# Binder substitutions against a CesT family chaperone

A tryptophan, set in a loop among a leucine, a valine and several glycines, marks the binding site on the target, a CesT family type III secretion system chaperone from Pseudomonadota. All structures and binding effects here come from computation, not measurement.

Target sequence: MTHPYQNLLTDLAQHIGVDPPSLLAEQELRIDALSIFVQQSGEEEAPDVLLCTVLGELPQPRFAQVARTLLQANHLWVGTGGGTLGLSPEGDTVTWCLRLPLQKLDAQMLAVLLADFAKLGLAWREYLEADEGAAPEAPMQMPSMMFAMRV

Starting minibinder: LFFLFMDMEELKLYAKAQKQWLKEAIESGEFERLVEVLKKLFLEIYFFLKEFGDGDDIEDVEDVVTEEELEEGKEEFEEFIKSEEFQSFIRR

The predicted pose of the binder on its target:
């Protein structure tokens, strides 16, 4: 963990009102029902901030339909906000990851991006759960509030 | 705000592809929450391209958003570009 990254997370923690040592140690934020992992990645000359989350499980009754939708959302990033949707190698856990250039971020912007990431992530989670193969789709009330955190 | 980290050519390609995806998603009727969230992202990009891009870039926006959504998106975009977050990010 480099000094610029540590400073960004410290400033972020102060900005959103969480304990900076706790954020630096855990590198995880919970926004509504979504846990977002925040890590440094990339080369030393071009470091990235990596945002990652688990969206849920791929519904088995509609595996092919949902998998096709996830691939289509990855096409030119139309449904991913510039990130990547993936399936775990062993099972059907859906993950979403996004890389952002560390040099272009400050705490204020990262807080807004985290709120946006959570909003889109919870929308995907609702889709994954609402698509459980019932005849007319019985709505699953997954996200109670998409953006509870204001930045 | 994801779009701030794409260059202008990537953003044009992204917006056109996103519009097509939204059109199909709306016609299917099965992506209600995703469509709601992605419409707002699309409109941010659309107005960003109109403000800082050149030429005609995105056609038939009314296929994927209502007039009311377009006006709301325009107002939200105009507020965003005046915000300290955006001004600090693009200060050049």

The binder's N-terminal loop lies against target L98, L100 and L113, and its first helix follows the W77 loop. Its second helix meets the target helix running through K119 and Y127, while its fourth reaches target M109. All substitutions are in the binder.

## F2Y/K40E/E85A

Binder F2 packs against target G81, L98, L113, D116 and F117. In the helices, K40 has no steady partner and E85 touches target Q108. Relative to the start, this candidate has a stronger predicted interaction and is carried forward.

Y2 settles on target G82 and L98, E40 forms a salt bridge with target K119, and A85 adds contact with target M109. Charge pairing and a closer nonpolar fit may both contribute.

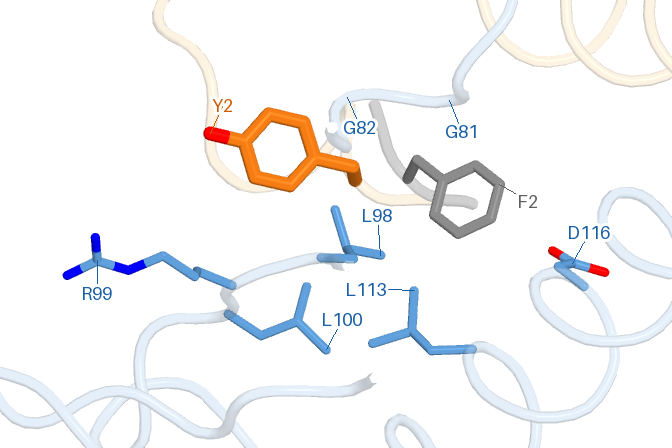
F2Y near target G82, L98 and L113, with the old side chain gray, the new one orange and target residues blue. Dashes in these pictures mark polar contacts in a single prediction; the description keeps to bonds found in a majority of the models.

## Y2Q/Y14F/F86W

Y2 rests on target G82 and L98, Y14 packs on target W77 and hydrogen-bonds to its backbone, and F86 grazes target M109. Introducing these substitutions leaves predicted binding about the same, and they are not kept.

Q2 retains L98, W86 still grazes M109, and F14 packs without the hydrogen bond, suggesting that the Y14 hydroxyl is dispensable.

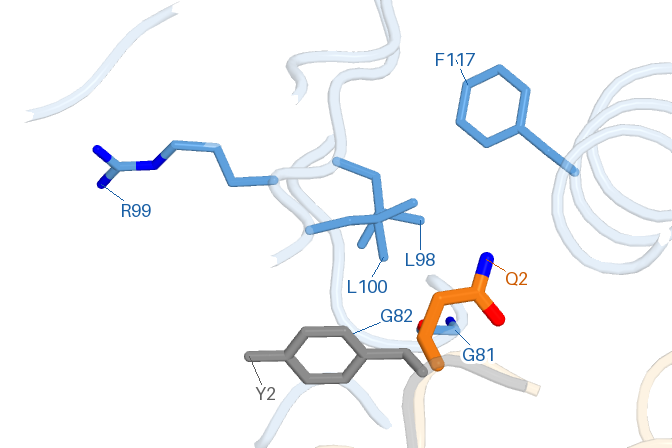
Y2Q near target G81, G82 and L98.

## L1Q/F89L

L1 covers target V112, L113 and D116, while F89, in the fourth helix, packs against target M109. For this variant, modelled binding strength shrinks.

Q1 hydrogen-bonds to D116 but leaves the nonpolar pair, and L89 meets M109 with a smaller side chain. Reduced hydrophobic burial is a plausible cause.

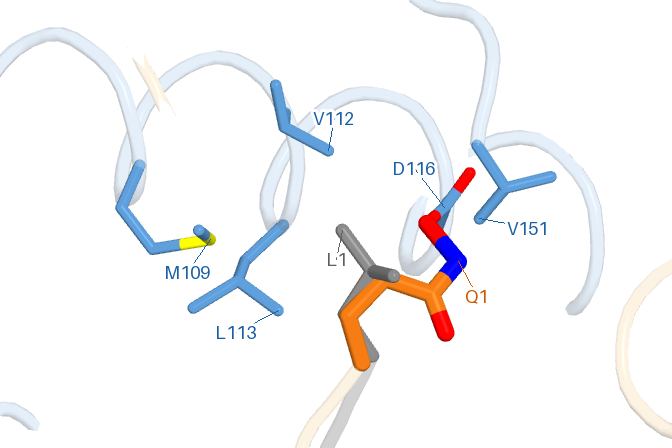
L1Q near target V112, L113 and D116.

## Y14W/F86E

Y14 lies against target W77, and F86 at the fringe of target M109. The computed effect of this pair on binding is strongly unfavorable.

W14 adds contacts with target G81 and the L76 backbone, but E86 has no steady partner and binder A85 loses target Q108. The bulky indole or the new charge near a nonpolar patch could be responsible.

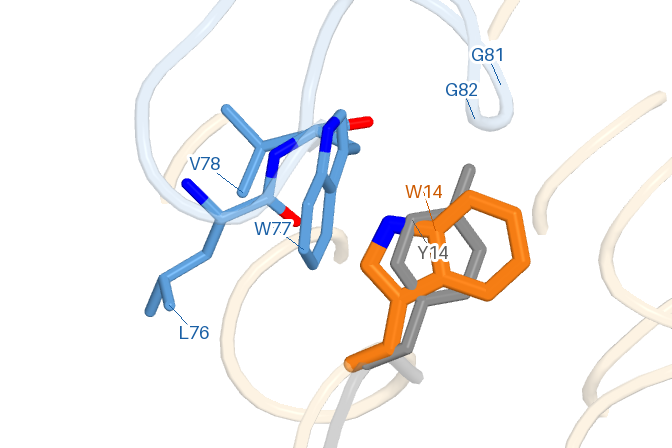
Y14W near target L76, W77 and G81.

## Y14D/F31Q/E44K

Y14 contacts target W77, loop residue F31 packs on target Y127, and E44, in the second helix, sits near the like-charged target D116. Relative to the best design so far, the predicted interaction is stronger, and all three substitutions are kept.

D14 only brushes target L76, W77 and V78, Q31 retains Y127, and K44 lightly touches D116. Relief of charge repulsion may explain the gain, although it is not tested alone.

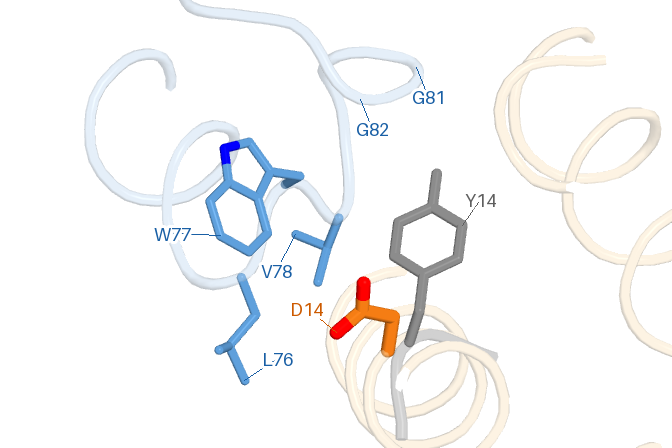
Y14D near target L76, W77 and V78.

## A17P/K44R

A17, in the first helix, packs against target L76, and K44 just reaches target D116. Introducing this pair sharply lowers predicted binding.

P17 still touches L76 and R44 forms a salt bridge with D116, but the pose shifts. Proline lacks the amide hydrogen that a helix needs, so distortion probably outweighs the charge pairing.

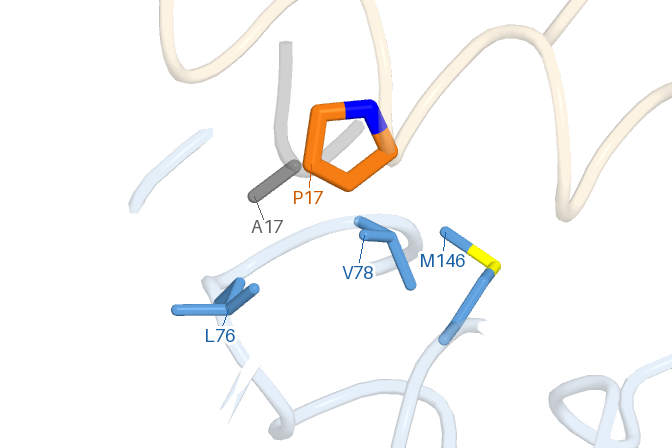
A17P near target L76 and V78.

## A85K/S88M/F89Y

Along the fourth helix, A85 touches target Q108 and M109, S88 hydrogen-bonds to target D106, and F89 packs on M109. Modelled binding strength falls steeply for this variant.

None of the new residues keeps a steady contact. Longer side chains at 85 and 88 may stop the helix from lying close.

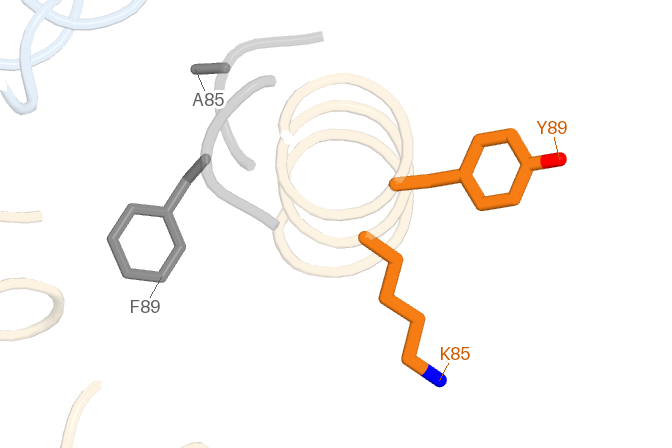
A85K and F89Y, with the old binder laid onto the new pose and no target residue close enough to draw.

## F5L/L34Y/E40G

Loop residue F5 packs among target L100, P101, K104 and L105. L34 meets target A123, W124 and Y127, and E40 pairs with target K119. The computed effect on binding is strongly unfavorable.

The candidate cannot be placed reliably, so its contacts are unknown. Disturbing both hydrophobic anchors while removing a carboxylate may simply be too much.

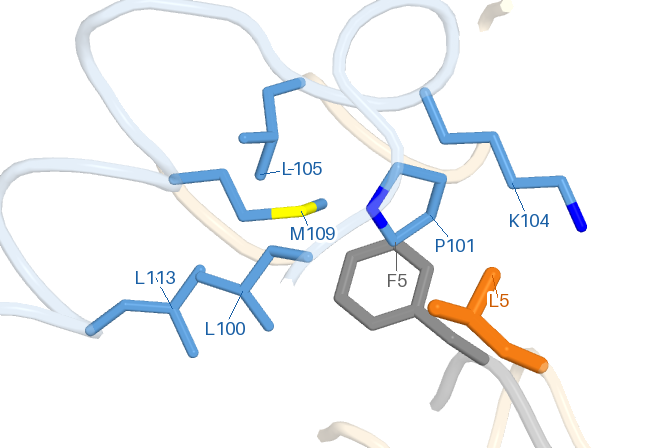
F5L near target L100, P101 and K104, with the variant laid onto the earlier design's pose.

## Q31Y/F89Y/R92A

Q31 touches target Y127, F89 touches target M109, and the terminal R92 hydrogen-bonds to the backbone of target K104. Together, these substitutions make the predicted interaction weaker.

Y31 adds a hydrogen bond to target T69 and Y89 stays on M109, but A92 loses contact. The missing terminal bond, or a hydroxyl beside methionine, may cost more than Y31 provides.

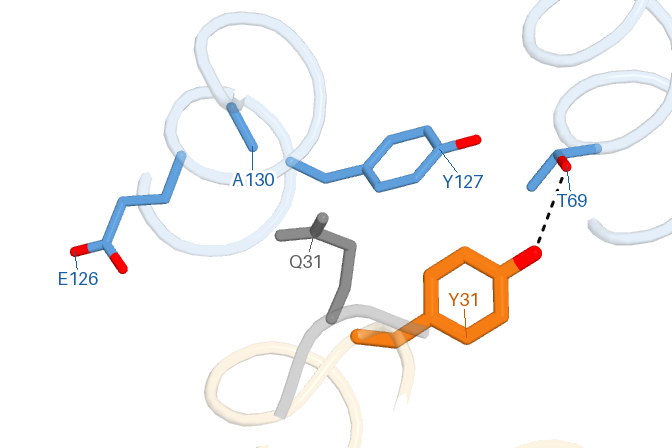
Q31Y near target T69 and Y127.

## F5L/R33I/E40K

F5 occupies the patch around target L100, R33 packs on target A123 and E126, and E40 pairs with target K119. Introducing these changes is expected to lower binding greatly.

I33 keeps both neighbors, but L5 loses target L100 and L105, and K40 has no steady partner. Poorer packing and the broken salt bridge are both likely causes.

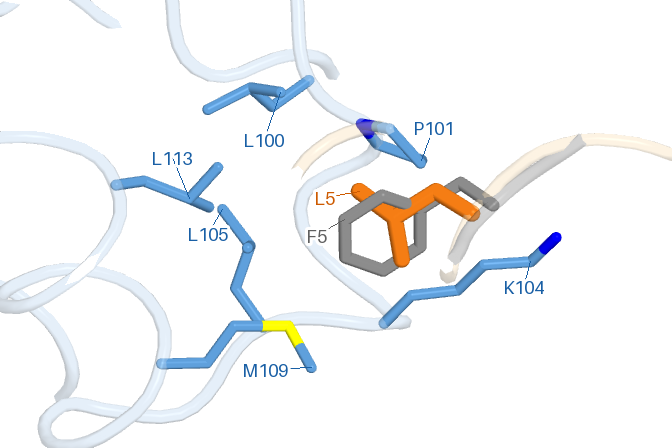
F5L near target L100, P101, K104 and L105.

## D14N/F86Y

D14 skims the target's W77 loop, and F86 now has no steady contact. For this variant, predicted binding strength grows, and it becomes the best design so far.

N14 hydrogen-bonds to the backbone of target L76, plausibly because its amide can donate where aspartate cannot. Y86 grazes target M109, and binder F80 now packs there too, so either substitution may help.

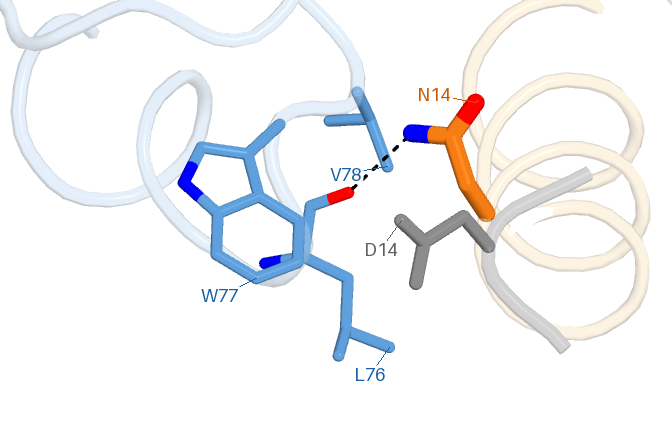
D14N near target L76, W77 and V78.

## E24L/R33K/L38F

E24, in the first helix, has no steady partner. R33 packs on target A123 and E126 near the like-charged target K119, and L38 meets target G79 and L120. The computed effect on binding is roughly null, and the candidate is set aside.

K33 and F38 preserve the packing, while L24 makes no lasting contact. Conservative changes appear tolerable here.

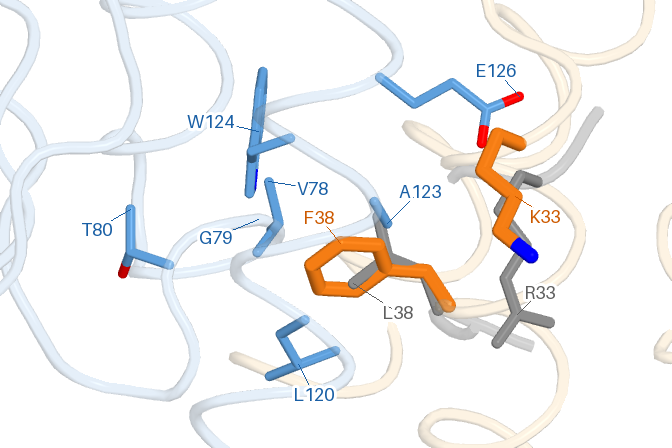
L38F and R33K near target G79, L120, A123 and E126.

## F5Y/Y86H

F5 now contacts target L100, P101, K104 and L113, and Y86 brushes target M109. Relative to the best design so far, this pair weakens the modelled interaction.

H86 remains peripheral, while Y5 loses L113. A hydroxyl may suit this largely nonpolar patch poorly.

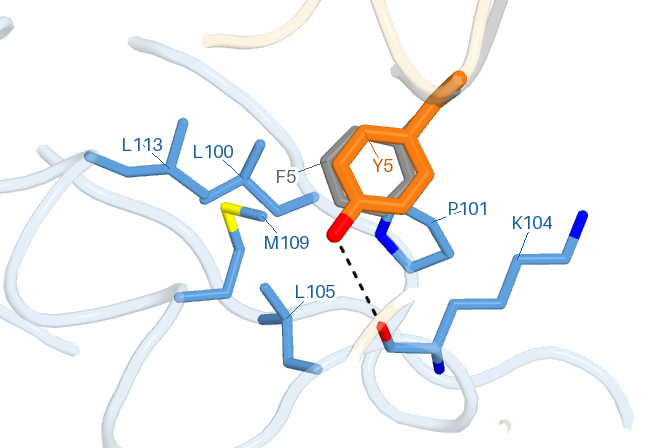
F5Y near target L100, P101, K104 and L113.

## Y2W/Q31L

Y2 lies on target G82 and L98, and Q31 on target Y127. Introducing this pair leaves predicted binding essentially intact, and neither change is retained.

W2 gives up L98 but hydrogen-bonds to the backbone of target G81, perhaps an even trade. L31 keeps Y127.

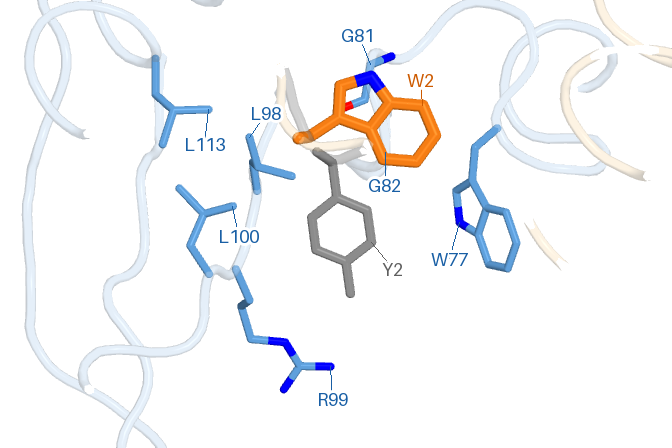
Y2W near target G81, G82 and L98.

## Y2E/A17S/S88T

Y2 contacts target G82 and L98, A17 packs on target L76, and S88 hydrogen-bonds to target D106. For this variant, computed binding strength shrinks.

E2 retains its neighbors and adds a backbone hydrogen bond with target G81, S17 stays on L76, and T88 loses the bond to D106. That loss, or polar groups beside the leucines, may explain the decline.

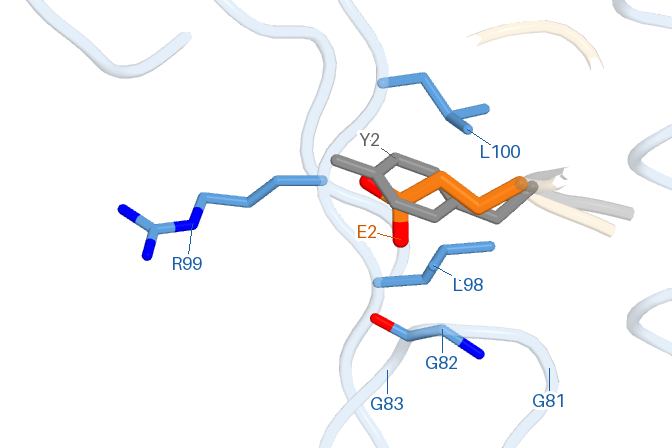
Y2E near target G81, G82 and L98.

## E24D/Q31I/A85N

E24 lacks a steady partner, Q31 touches target Y127, and A85 packs against target Q108 and M109. The predicted effect on binding is strongly unfavorable.

D24 stays out of contact and I31 keeps Y127, but N85 loses M109. Binder F80 also leaves M109, and K44 loses a salt bridge with target D116. Both losses also occur with the neutral E24L/R33K/L38F, so they hardly explain the drop. Asparagine's poorer fit and low helix propensity may matter more.

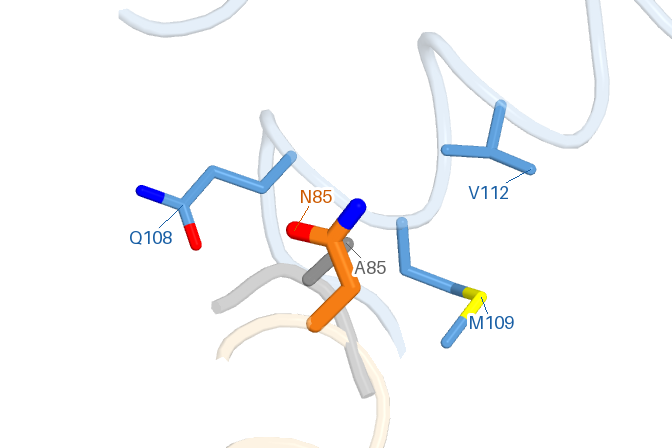
A85N near target Q108, M109 and V112.

## What this target wants

The best design overall is the D14N/F86Y candidate, which differs from the start by F2Y/Y14N/F31Q/K40E/E44K/E85A/F86Y. It has a confidently modelled interface and far stronger predicted binding.

Final sequence: LYFLFMDMEELKLNAKAQKQWLKEAIESGEQERLVEVLKELFLKIYFFLKEFGDGDDIEDVEDVVTEEELEEGKEEFEEFIKSEAYQSFIRR

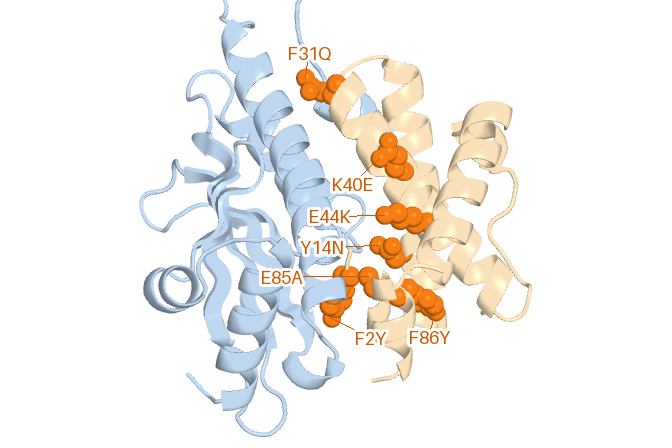
The final complex, with the target pale blue, the binder pale orange and side chains that differ from the start as orange spheres.

Because substitutions come in groups, preferences at single positions remain inferences. The predictions favor nonpolar anchors: binder L1 and F5 around target L113 and L100, A17 and W21 along the W77 loop, and L34, V37 and L38 against the helix bearing target L120 and A123. Near target M109, they favor a small alanine at binder position 85 and phenylalanine at 89.

The favored polar contacts join binder E40 to target K119, K44 to target D116, S88 to target D106, and N14 and R92 to the target backbone. Binder position 2 appears to accept varied uncharged residues.

The predictions argue against replacing F5, removing the acid at 40, enlarging 85 or 88, and placing proline in the first helix. An added hydrogen bond or salt bridge does not by itself ensure stronger predicted binding.